The starting design was a nanobody set against a largely helical face of its target, a DjlA N-terminal domain-containing co-chaperone protein from Bacteroidota.

Target sequence: MGLFNFGGAKPEIKDEKEAFLAIIYSAIAADGVVEPEEMNALVVTLANRRVFRGLDINDTFKRINKIHKESGSVLGIIEAAAPKVTDGYKETVFATAVDFLLSDGNVAGAEEKMLYDLKAALNISDSVAKNIVDVIVIKNK

Starting nanobody: EVQLVESGGGVVQPGGSLRLSCVASRIDDDGFFFAWYRQTPGNQRDWLATIYSTGTTRYADSVKGRFTVSRDNAKNTVYLQMNSLRPEDTALYYCRDLFHNYWGQGTLVTVSS

Co-folded model of the target and the binder:
Amino acid sequence: MGLFNFGGAKPEIKDEKEAFLAIIYSAIAADGVVEPEEMNALVVTLANRRVFRGLDINDTFKRINKIHKESGSVLGIIEAAAPKVTDGYKETVFATAVDFLLSDGNVAGAEEKMLYDLKAALNISDSVAKNIVDVIVIKNK
Amino acid sequence: EVQLVESGGGVVQPGGSLRLSCVASRIDDDGFFFAWYRQTPGNQRDWLATIYSTGTTRYADSVKGRFTVSRDNAKNTVYLQMNSLRPEDTALYYCRDLFHNYWGQGTLVTVSS
């Protein structure tokens, strides 16, 4: 009985780098489905980042996109990814995701819900979250 | 505990103006990112406008050019100036603190002759 694992597909966030990508994906997907063109652009944008060297970004996003489609929301992705982010890295992940969220052409207030969900899931303090958002809003003028 | 109290709603003619206020009751928190929403019966709350602590604003396309959000940090108050009001603007209007999932009870705006 315990010798066989007939488990089904259980897409997981494997480590901190995948969690980081999953949270970036979620910020881009805040207003709905990510189209193939958007996903390809995101892969190109991230390909030169040092933190993602040695990671197949395209493969990782395909798996995350599958999770998104199966769950129907990005909140589940954020909640699965956030525990894989170490305390020393959570502010970097939050800041990077917020930068994508606020520089993207998202509309209809999806950004506000995503800001709350990211802050809560990553356990970012009010003061740190405020400072990060302030800097990004200033930068993106 | 955070409380958000909206006020300034009322009955106004089409083409008229109203200014809504939202007072945040906080002692120990700088909760500075506020948004305005509205809701008609049987529908979800619709986002209208956001004001960040930097003073930067964003607007839904449906209200852009007619509504202006502003803030008075000394009074811990956010305002929504609504101009050129239309019957479809009739709704219950709420403010929200973006970093804490708090909603006020809302203030009713009725646009009718």
């Amino acid at each position: 009985m315990g010798l066989f694992n007939f488990g089904g597909a259980k897409p997981e966030i494997k480590d901190e780098k995948e969690a980081f990508l999953a949270i970036i994906y979620s910020a881009i997907a805040a207003d709905g489905v990510v189209e193939p063109e958007e996903m390809n652009a995101l892969v190109v944008t991230l390909a030169n980042r040092r933190v993602f060297r040695g990671l197949d970004i395209n493969d990782t996003f395909k798996r995350i996109n599958k999770i998104h489609k199966e769950s129907g929301s990005v909140l589940g992705i954020i909640e699965a990814a956030a525990p894989k982010v170490t305390d020393g890295y959570k502010e970097t992940v939050f800041a990077t995701a917020v930068d994508f969220l606020l520089s993207d052409g998202n509309v209809a207030g999806a950004e506000e819900k995503m800001l709350y969900d990211l802050k809560a899931a990553l356990n970012i303090s009010d003061s740190v979250a405020k400072n990060i958002v302030d800097v990004i809003v200033i930068k993106n003028k | 505990e955070v409380q958000l109290v909206e006020s300034g709603g009322g009955v106004v003619q089409p083409g008229g103006s109203l200014r809504l206020s939202c007072v945040a009751s906080r002692i120990d928190d700088d909760g500075f990112f506020f948004a305005w929403y509205r809701q008609t019966p049987g529908n979800q709350r619709d986002w209208l406008a956001t004001i960040y602590s930097t003073g930067t604003t964003r607007y839904a396309d449906s209200v852009k050019g007619r509504f202006t959000v502003s803030r008075d940090n000394a009074k811990n108050t956010v305002y929504l100036q609504m101009n050129s009001l239309r019957p479809e603007d009739t709704a219950l209007y709420y403010c929200r603190d973006l970093f804490h999932n708090y909603w006020g009870q809302g203030t009713l705006v009725t646009v009718s002759s």

All structures and binding effects described here were predicted by computation, and none was measured. Numbering runs sequentially along each chain; every position mentioned up to 101 is the binder's, and every higher one the target's.

From CDR1, F32 and F33 lay against the target's K130, with F33 also reaching V133. In CDR2, Y52, T54 and T56 covered a nonpolar strip formed by V133, V137 and I138, while S53 hydrogen-bonded to D134 and R58 paired with E111. T50 and the framework's W47 both hydrogen-bonded to E112. In CDR3, L98 touched E112, F99 nestled among K119, A129, K130 and V133, H100 hydrogen-bonded to D126, and N101 rested on Y116.

In round 1, T56F+L98K sharply lowered predicted affinity. T56 had touched the target's V137 and L98 its E112, but the variant could not be placed reliably. Either the bulky ring or the new charge may have been poorly accommodated, and the starting design remained the current lead.

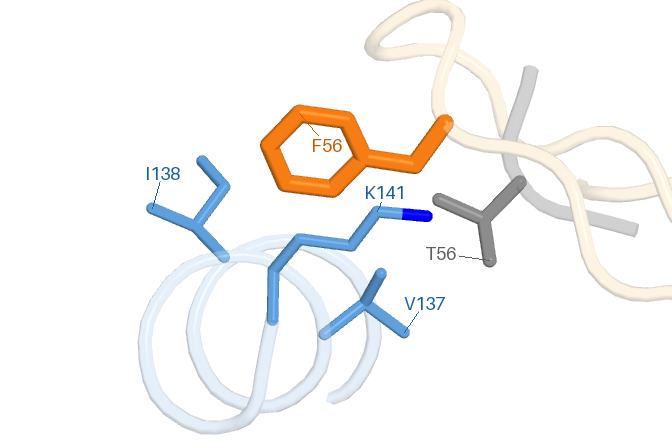
T56F beside the target's V137, I138 and K141, with the old side chain gray, the new one orange and target residues blue. These views use one predicted model apiece and draw its polar contacts as dashes; some don't hold up in repeat predictions, and the text doesn't count them.

Round 2's T54S+N101Y variant was dropped for weaker predicted binding. Lacking threonine's methyl group, S54 kept the target's I138 but lost D134, while Y101 met Y116 as asparagine had. W47 and T50 also lost their hydrogen bonds to E112, a plausible part of the cost.

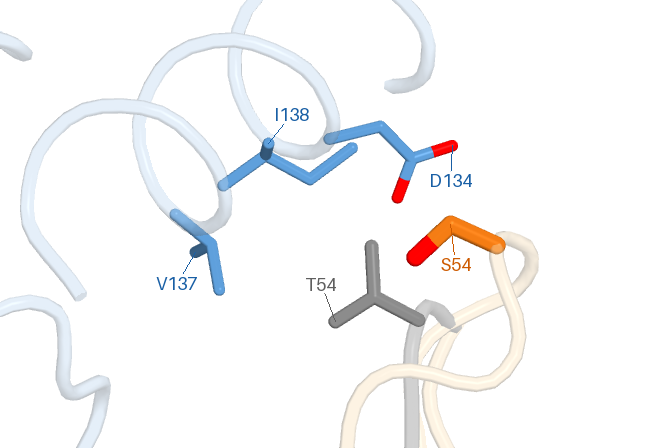
T54S beside the target's D134, V137 and I138.

For Y52A+F99S, in round 3, the model gave severely impaired binding. No dependable pose emerged. Shrinking both aromatic residues probably stripped away too much of the nonpolar cover over the target's V133 and its neighbors.

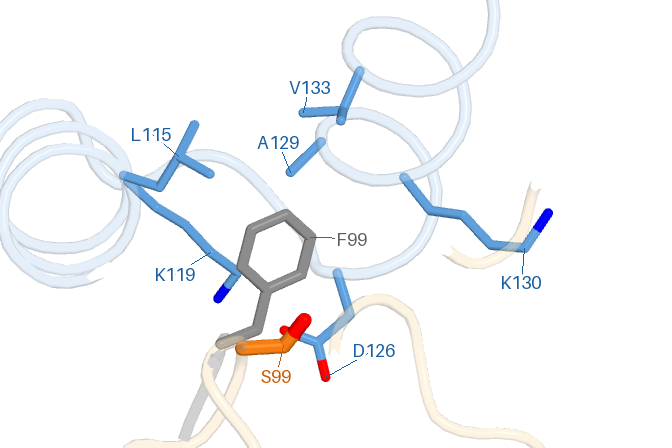
F99S, overlaid on the earlier design's pose, with the target's K119, A129, K130 and V133.

The predicted effect of F33W+Y52H in round 4 was strongly unfavorable. Both original rings had touched the target's V133, and the variant's placement was uncertain. A larger ring at 33 may have crowded the site, or a more polar one at 52 may have suited it poorly.

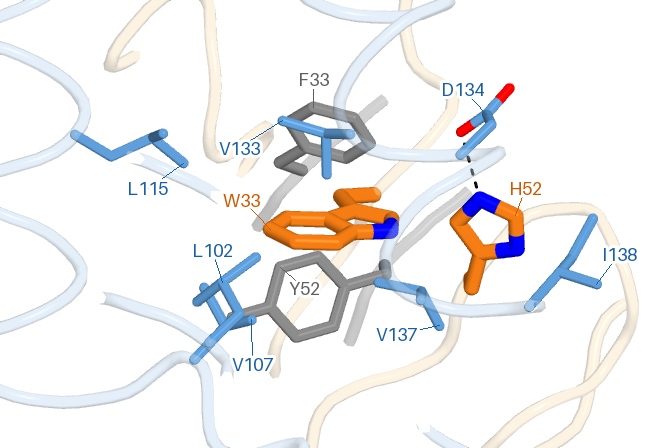
F33W+Y52H around the target's L115, V133 and V137.

Round 5 introduced F32L+F99N, which reduced predicted affinity. L32 lost its hold on the target's K130. N99 hydrogen-bonded to the backbone of D126, apparently a poor exchange for phenylalanine's broad nonpolar packing.

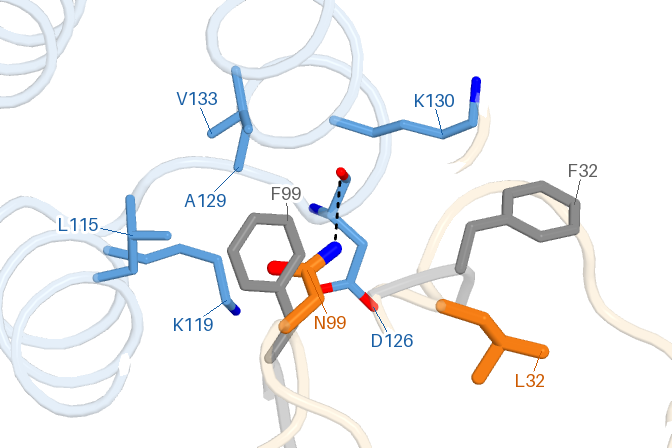
F32L+F99N near the target's D126, A129, K130 and V133.

The T54V+F99L variant of round 6 was predicted to bind better and became the current lead. Valine replaced threonine's hydroxyl with a methyl and added the target's V137 to its contacts with D134 and I138, a sensible match for that greasy strip. L99 kept K119 and A129 while touching less than phenylalanine had, so the contacts pointed toward V54, although the pair was not separated.

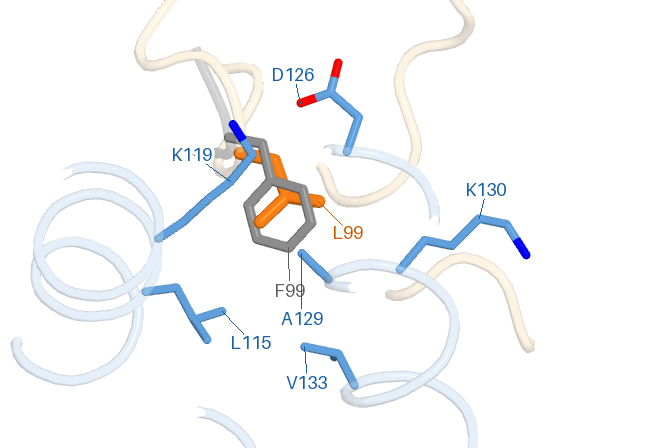
F99L among the target's K119, A129, K130 and V133.

In round 7, modelled binding fell steeply with F33R+H100N. F33 had lain on the target's K130 and V133, and H100 had bonded to D126; the variant found no convincing pose. Arginine may have been unwelcome between a lysine and a valine.

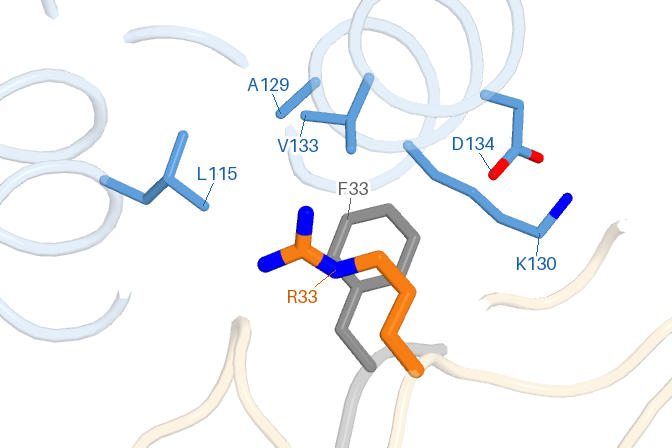
F33R near the target's K130, V133 and D134.

Round 8's L98V+H100R had a favorable predicted effect and was carried forward. V98 traded the target's charged E112 for L115, a more natural partner for a hydrocarbon side chain. R100 lay against the acidic D126, though without histidine's hydrogen bond. Nearby, Y52 gained a hydrogen bond to E112, L99 reached K130, and F33 shifted from K130 to L115, so the benefit may have been distributed.

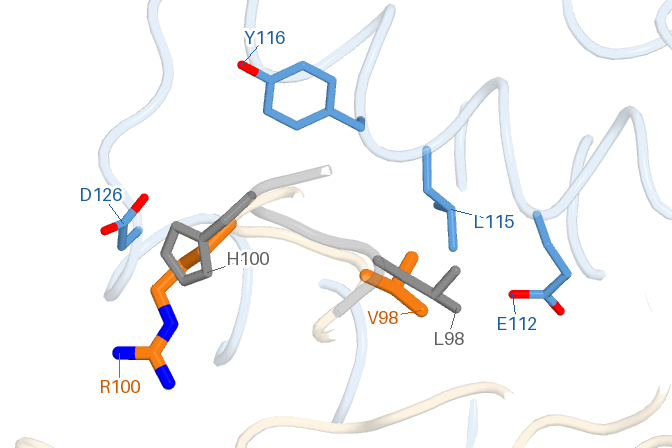
L98V+H100R with the target's E112, L115, Y116 and D126.

Y52F+Y59F, in round 9, lowered predicted affinity. F52 still covered the target's V133 and V137 but had no hydroxyl to offer E112, and V98 slipped off L115. Position 59 only grazed N106 with either ring, making position 52 the likelier cause.

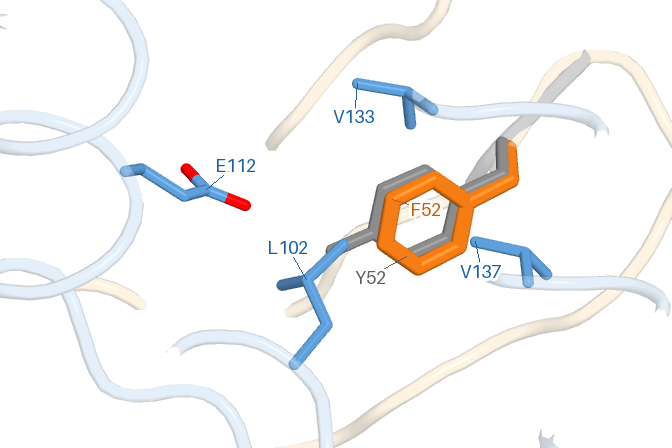
Y52F beside the target's E112, V133 and V137.

Round 10's T50I+T56S variant brought no clear predicted gain or loss and was not retained. I50 stayed against the target's E112 without threonine's hydrogen bond, and S56 merely brushed V137 and K141. Small packing shifts at F33 and L99 may have compensated.

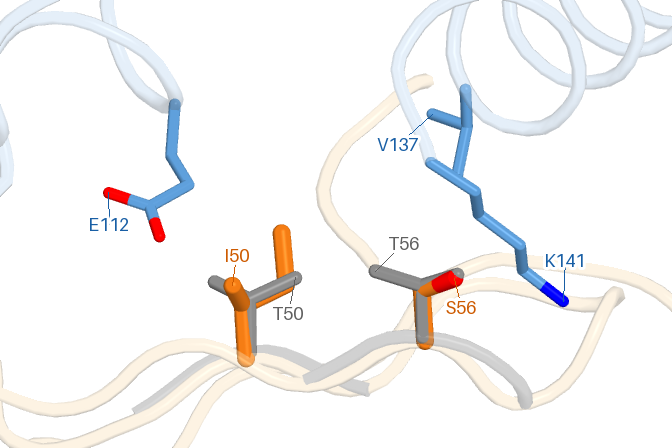
T50I+T56S with the target's E112, V137 and K141.

The model returned impaired binding for F32R+L99I in round 11. F32 had rested on the target's D126 and K130, whereas arginine settled on neither. I99, branched closer to its backbone than leucine, gained D126 but gave up K130 and V133, and R100 left D126.

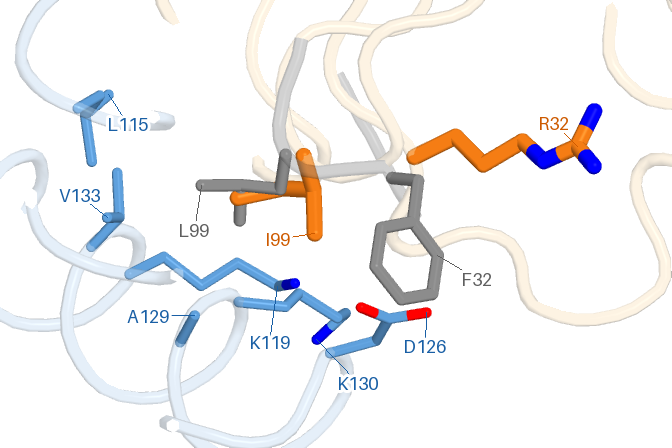
F32R+L99I near the target's D126, K130 and V133.

In round 12, the computed effect of F32Y+Y52F was unfavorable. Y32 kept the target's K130 but lost D126, and F52 again forfeited the hydrogen bond to E112. The recurrence suggested that the hydroxyl at 52 was useful in this lead.

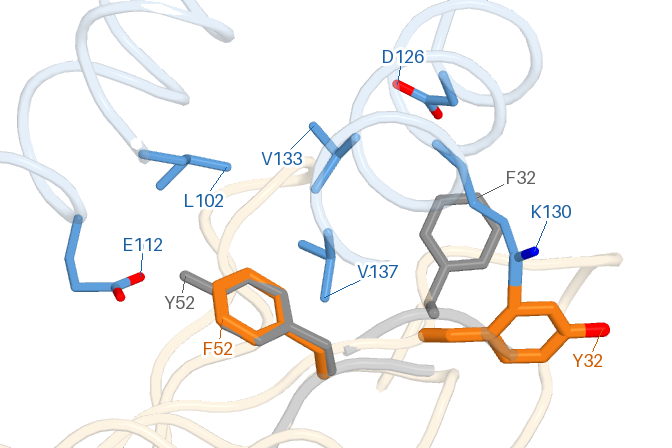
F32Y+Y52F with the target's E112, D126, K130, V133 and V137.

Round 13 tried F32E+Y59E, and predicted affinity declined. E32 formed no lasting contact despite the target's nearby K130, perhaps because D126 repelled it, and E59 only skimmed V107. R100 gained a salt bridge to D126, but L99 lost V133.

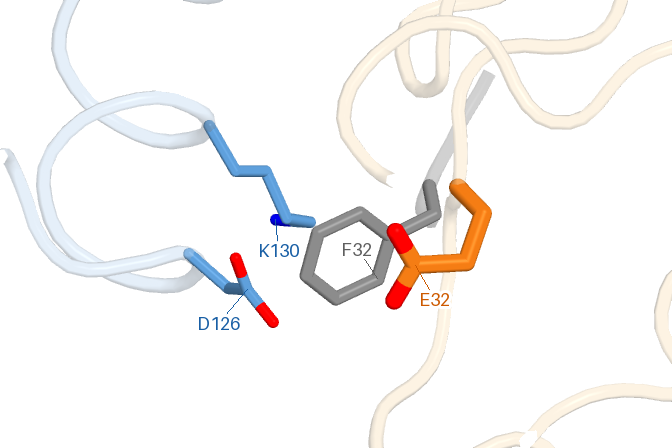
F32E near the target's D126 and K130.

The F33T+R58K variant of round 14 bound better in the model and took over as the current lead. R58 had by then drifted from the target's E111 to the edge of the neighboring loop, and lysine restored the salt bridge. W47 regained its hydrogen bond to E112 as Y52 lost its own. T33 surrendered most of phenylalanine's packing on L115 and V133, suggesting that a ring was dispensable there.

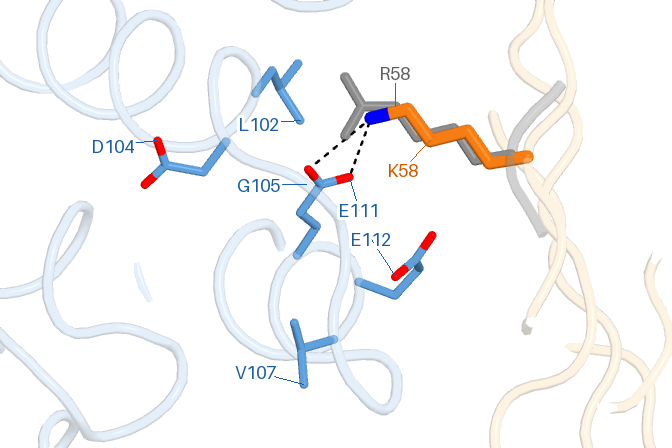
R58K beside the target's L102, D104, G105, V107 and E111.

For round 15's F32T+N101S, the prediction was weaker binding. T32 fell away from the target's D126 and K130, while S101 preserved the contact with Y116. The binder's R96 also lost a hydrogen bond to the E112 backbone, and a new salt bridge between R100 and D126 evidently did not compensate.

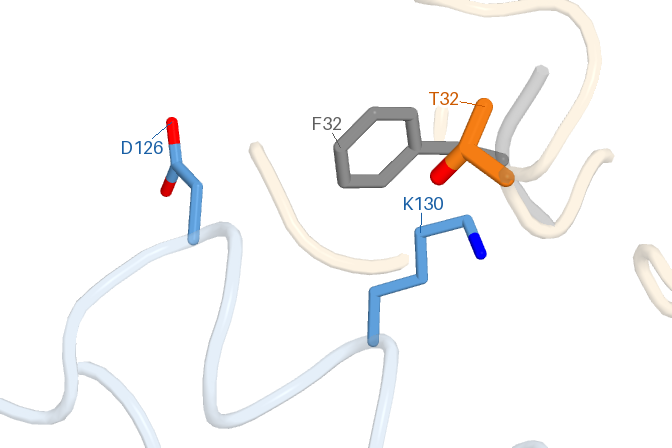
F32T near the target's D126 and K130.

T50Q+T56S, in round 16, had an unfavorable predicted effect. Q50 touched the target's E112 without bonding to it, and S56 again loosened from V137. The binder's Y37 gained a hydrogen bond to E112, but W47 and R96 lost theirs. Since T56S had been tolerated alongside isoleucine in an earlier lead, the longer glutamine may have disturbed this cluster.

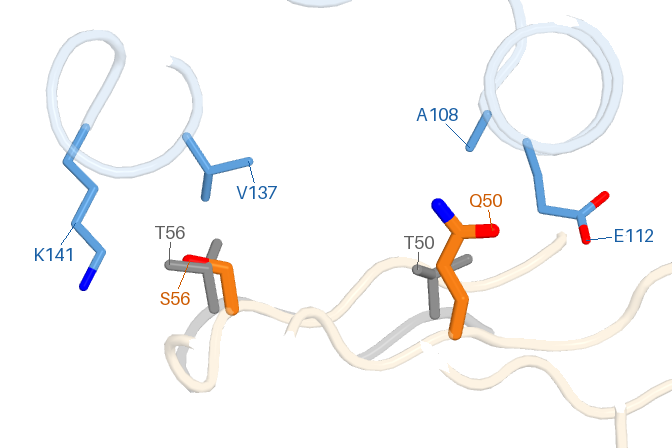
T50Q+T56S with the target's A108, E112, V137 and K141.

In round 17, F32D+K58Y decreased predicted affinity. D32 scarcely reached the target's K130, and Y58 exchanged the E111 salt bridge for packing on G105 and V107. Around E112, new bonds from Y37 and R96 accompanied the loss of those from W47 and T50.

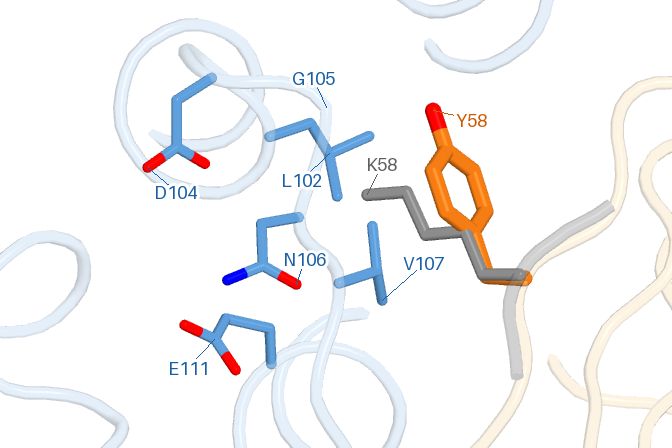
K58Y beside the target's G105, V107 and E111.

Round 18's Y52V+R96W variant was predicted to bind far worse. The short V52 kept the target's V137 but no longer reached V133, and W96 leaned on E112 without arginine's hydrogen bond to its backbone. K58 lost E111 and V54 lost V137, suggesting that the disturbance spread across the interface.

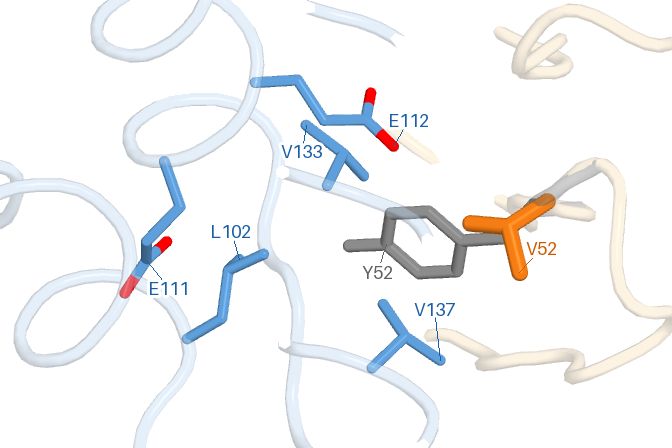
Y52V near the target's E112, V133 and V137.

The best design was therefore the lead from round 14, carrying F33T+T54V+R58K+L98V+F99L+H100R. Its predicted binding was far better than the starting design's, and its interface was modelled with confidence.

Final nanobody: EVQLVESGGGVVQPGGSLRLSCVASRIDDDGFTFAWYRQTPGNQRDWLATIYSVGTTKYADSVKGRFTVSRDNAKNTVYLQMNSLRPEDTALYYCRDVLRNYWGQGTLVTVSS

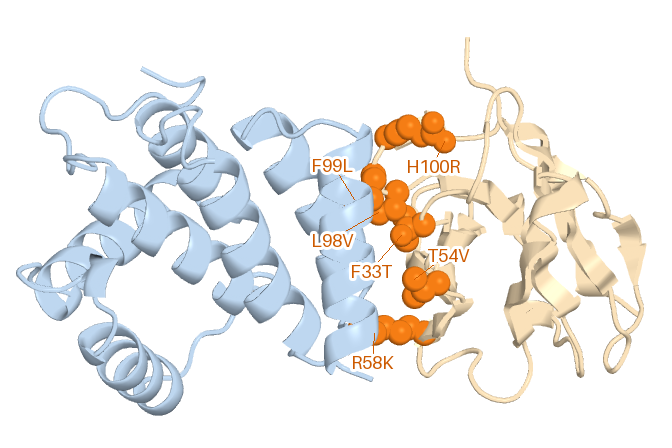
The final complex, with the target pale blue, the binder pale orange and the mutated side chains as orange spheres.

Because mutations came in pairs, preferences at single positions remained inferences. The predictions favored nonpolar cover for the target's L115, A129, V133, V137 and I138, supplied by tyrosine at binder position 52 and compact aliphatic residues at 54, 98 and 99. They also favored phenylalanine at 32, lying across D126 and K130; every variant replacing F32 or Y52 fared worse. For the target's acidic residues, the favored partners were lysine at 58 for E111, arginine at 100 for D126, and hydrogen-bond donors at W47, T50 and R96 for E112 and at S53 for D134, although the bond from T50 appeared dispensable in one variant. The predictions argued against small polar residues at 99, a bulky or charged residue in place of F33, and mutations that cost the salt bridge to E111.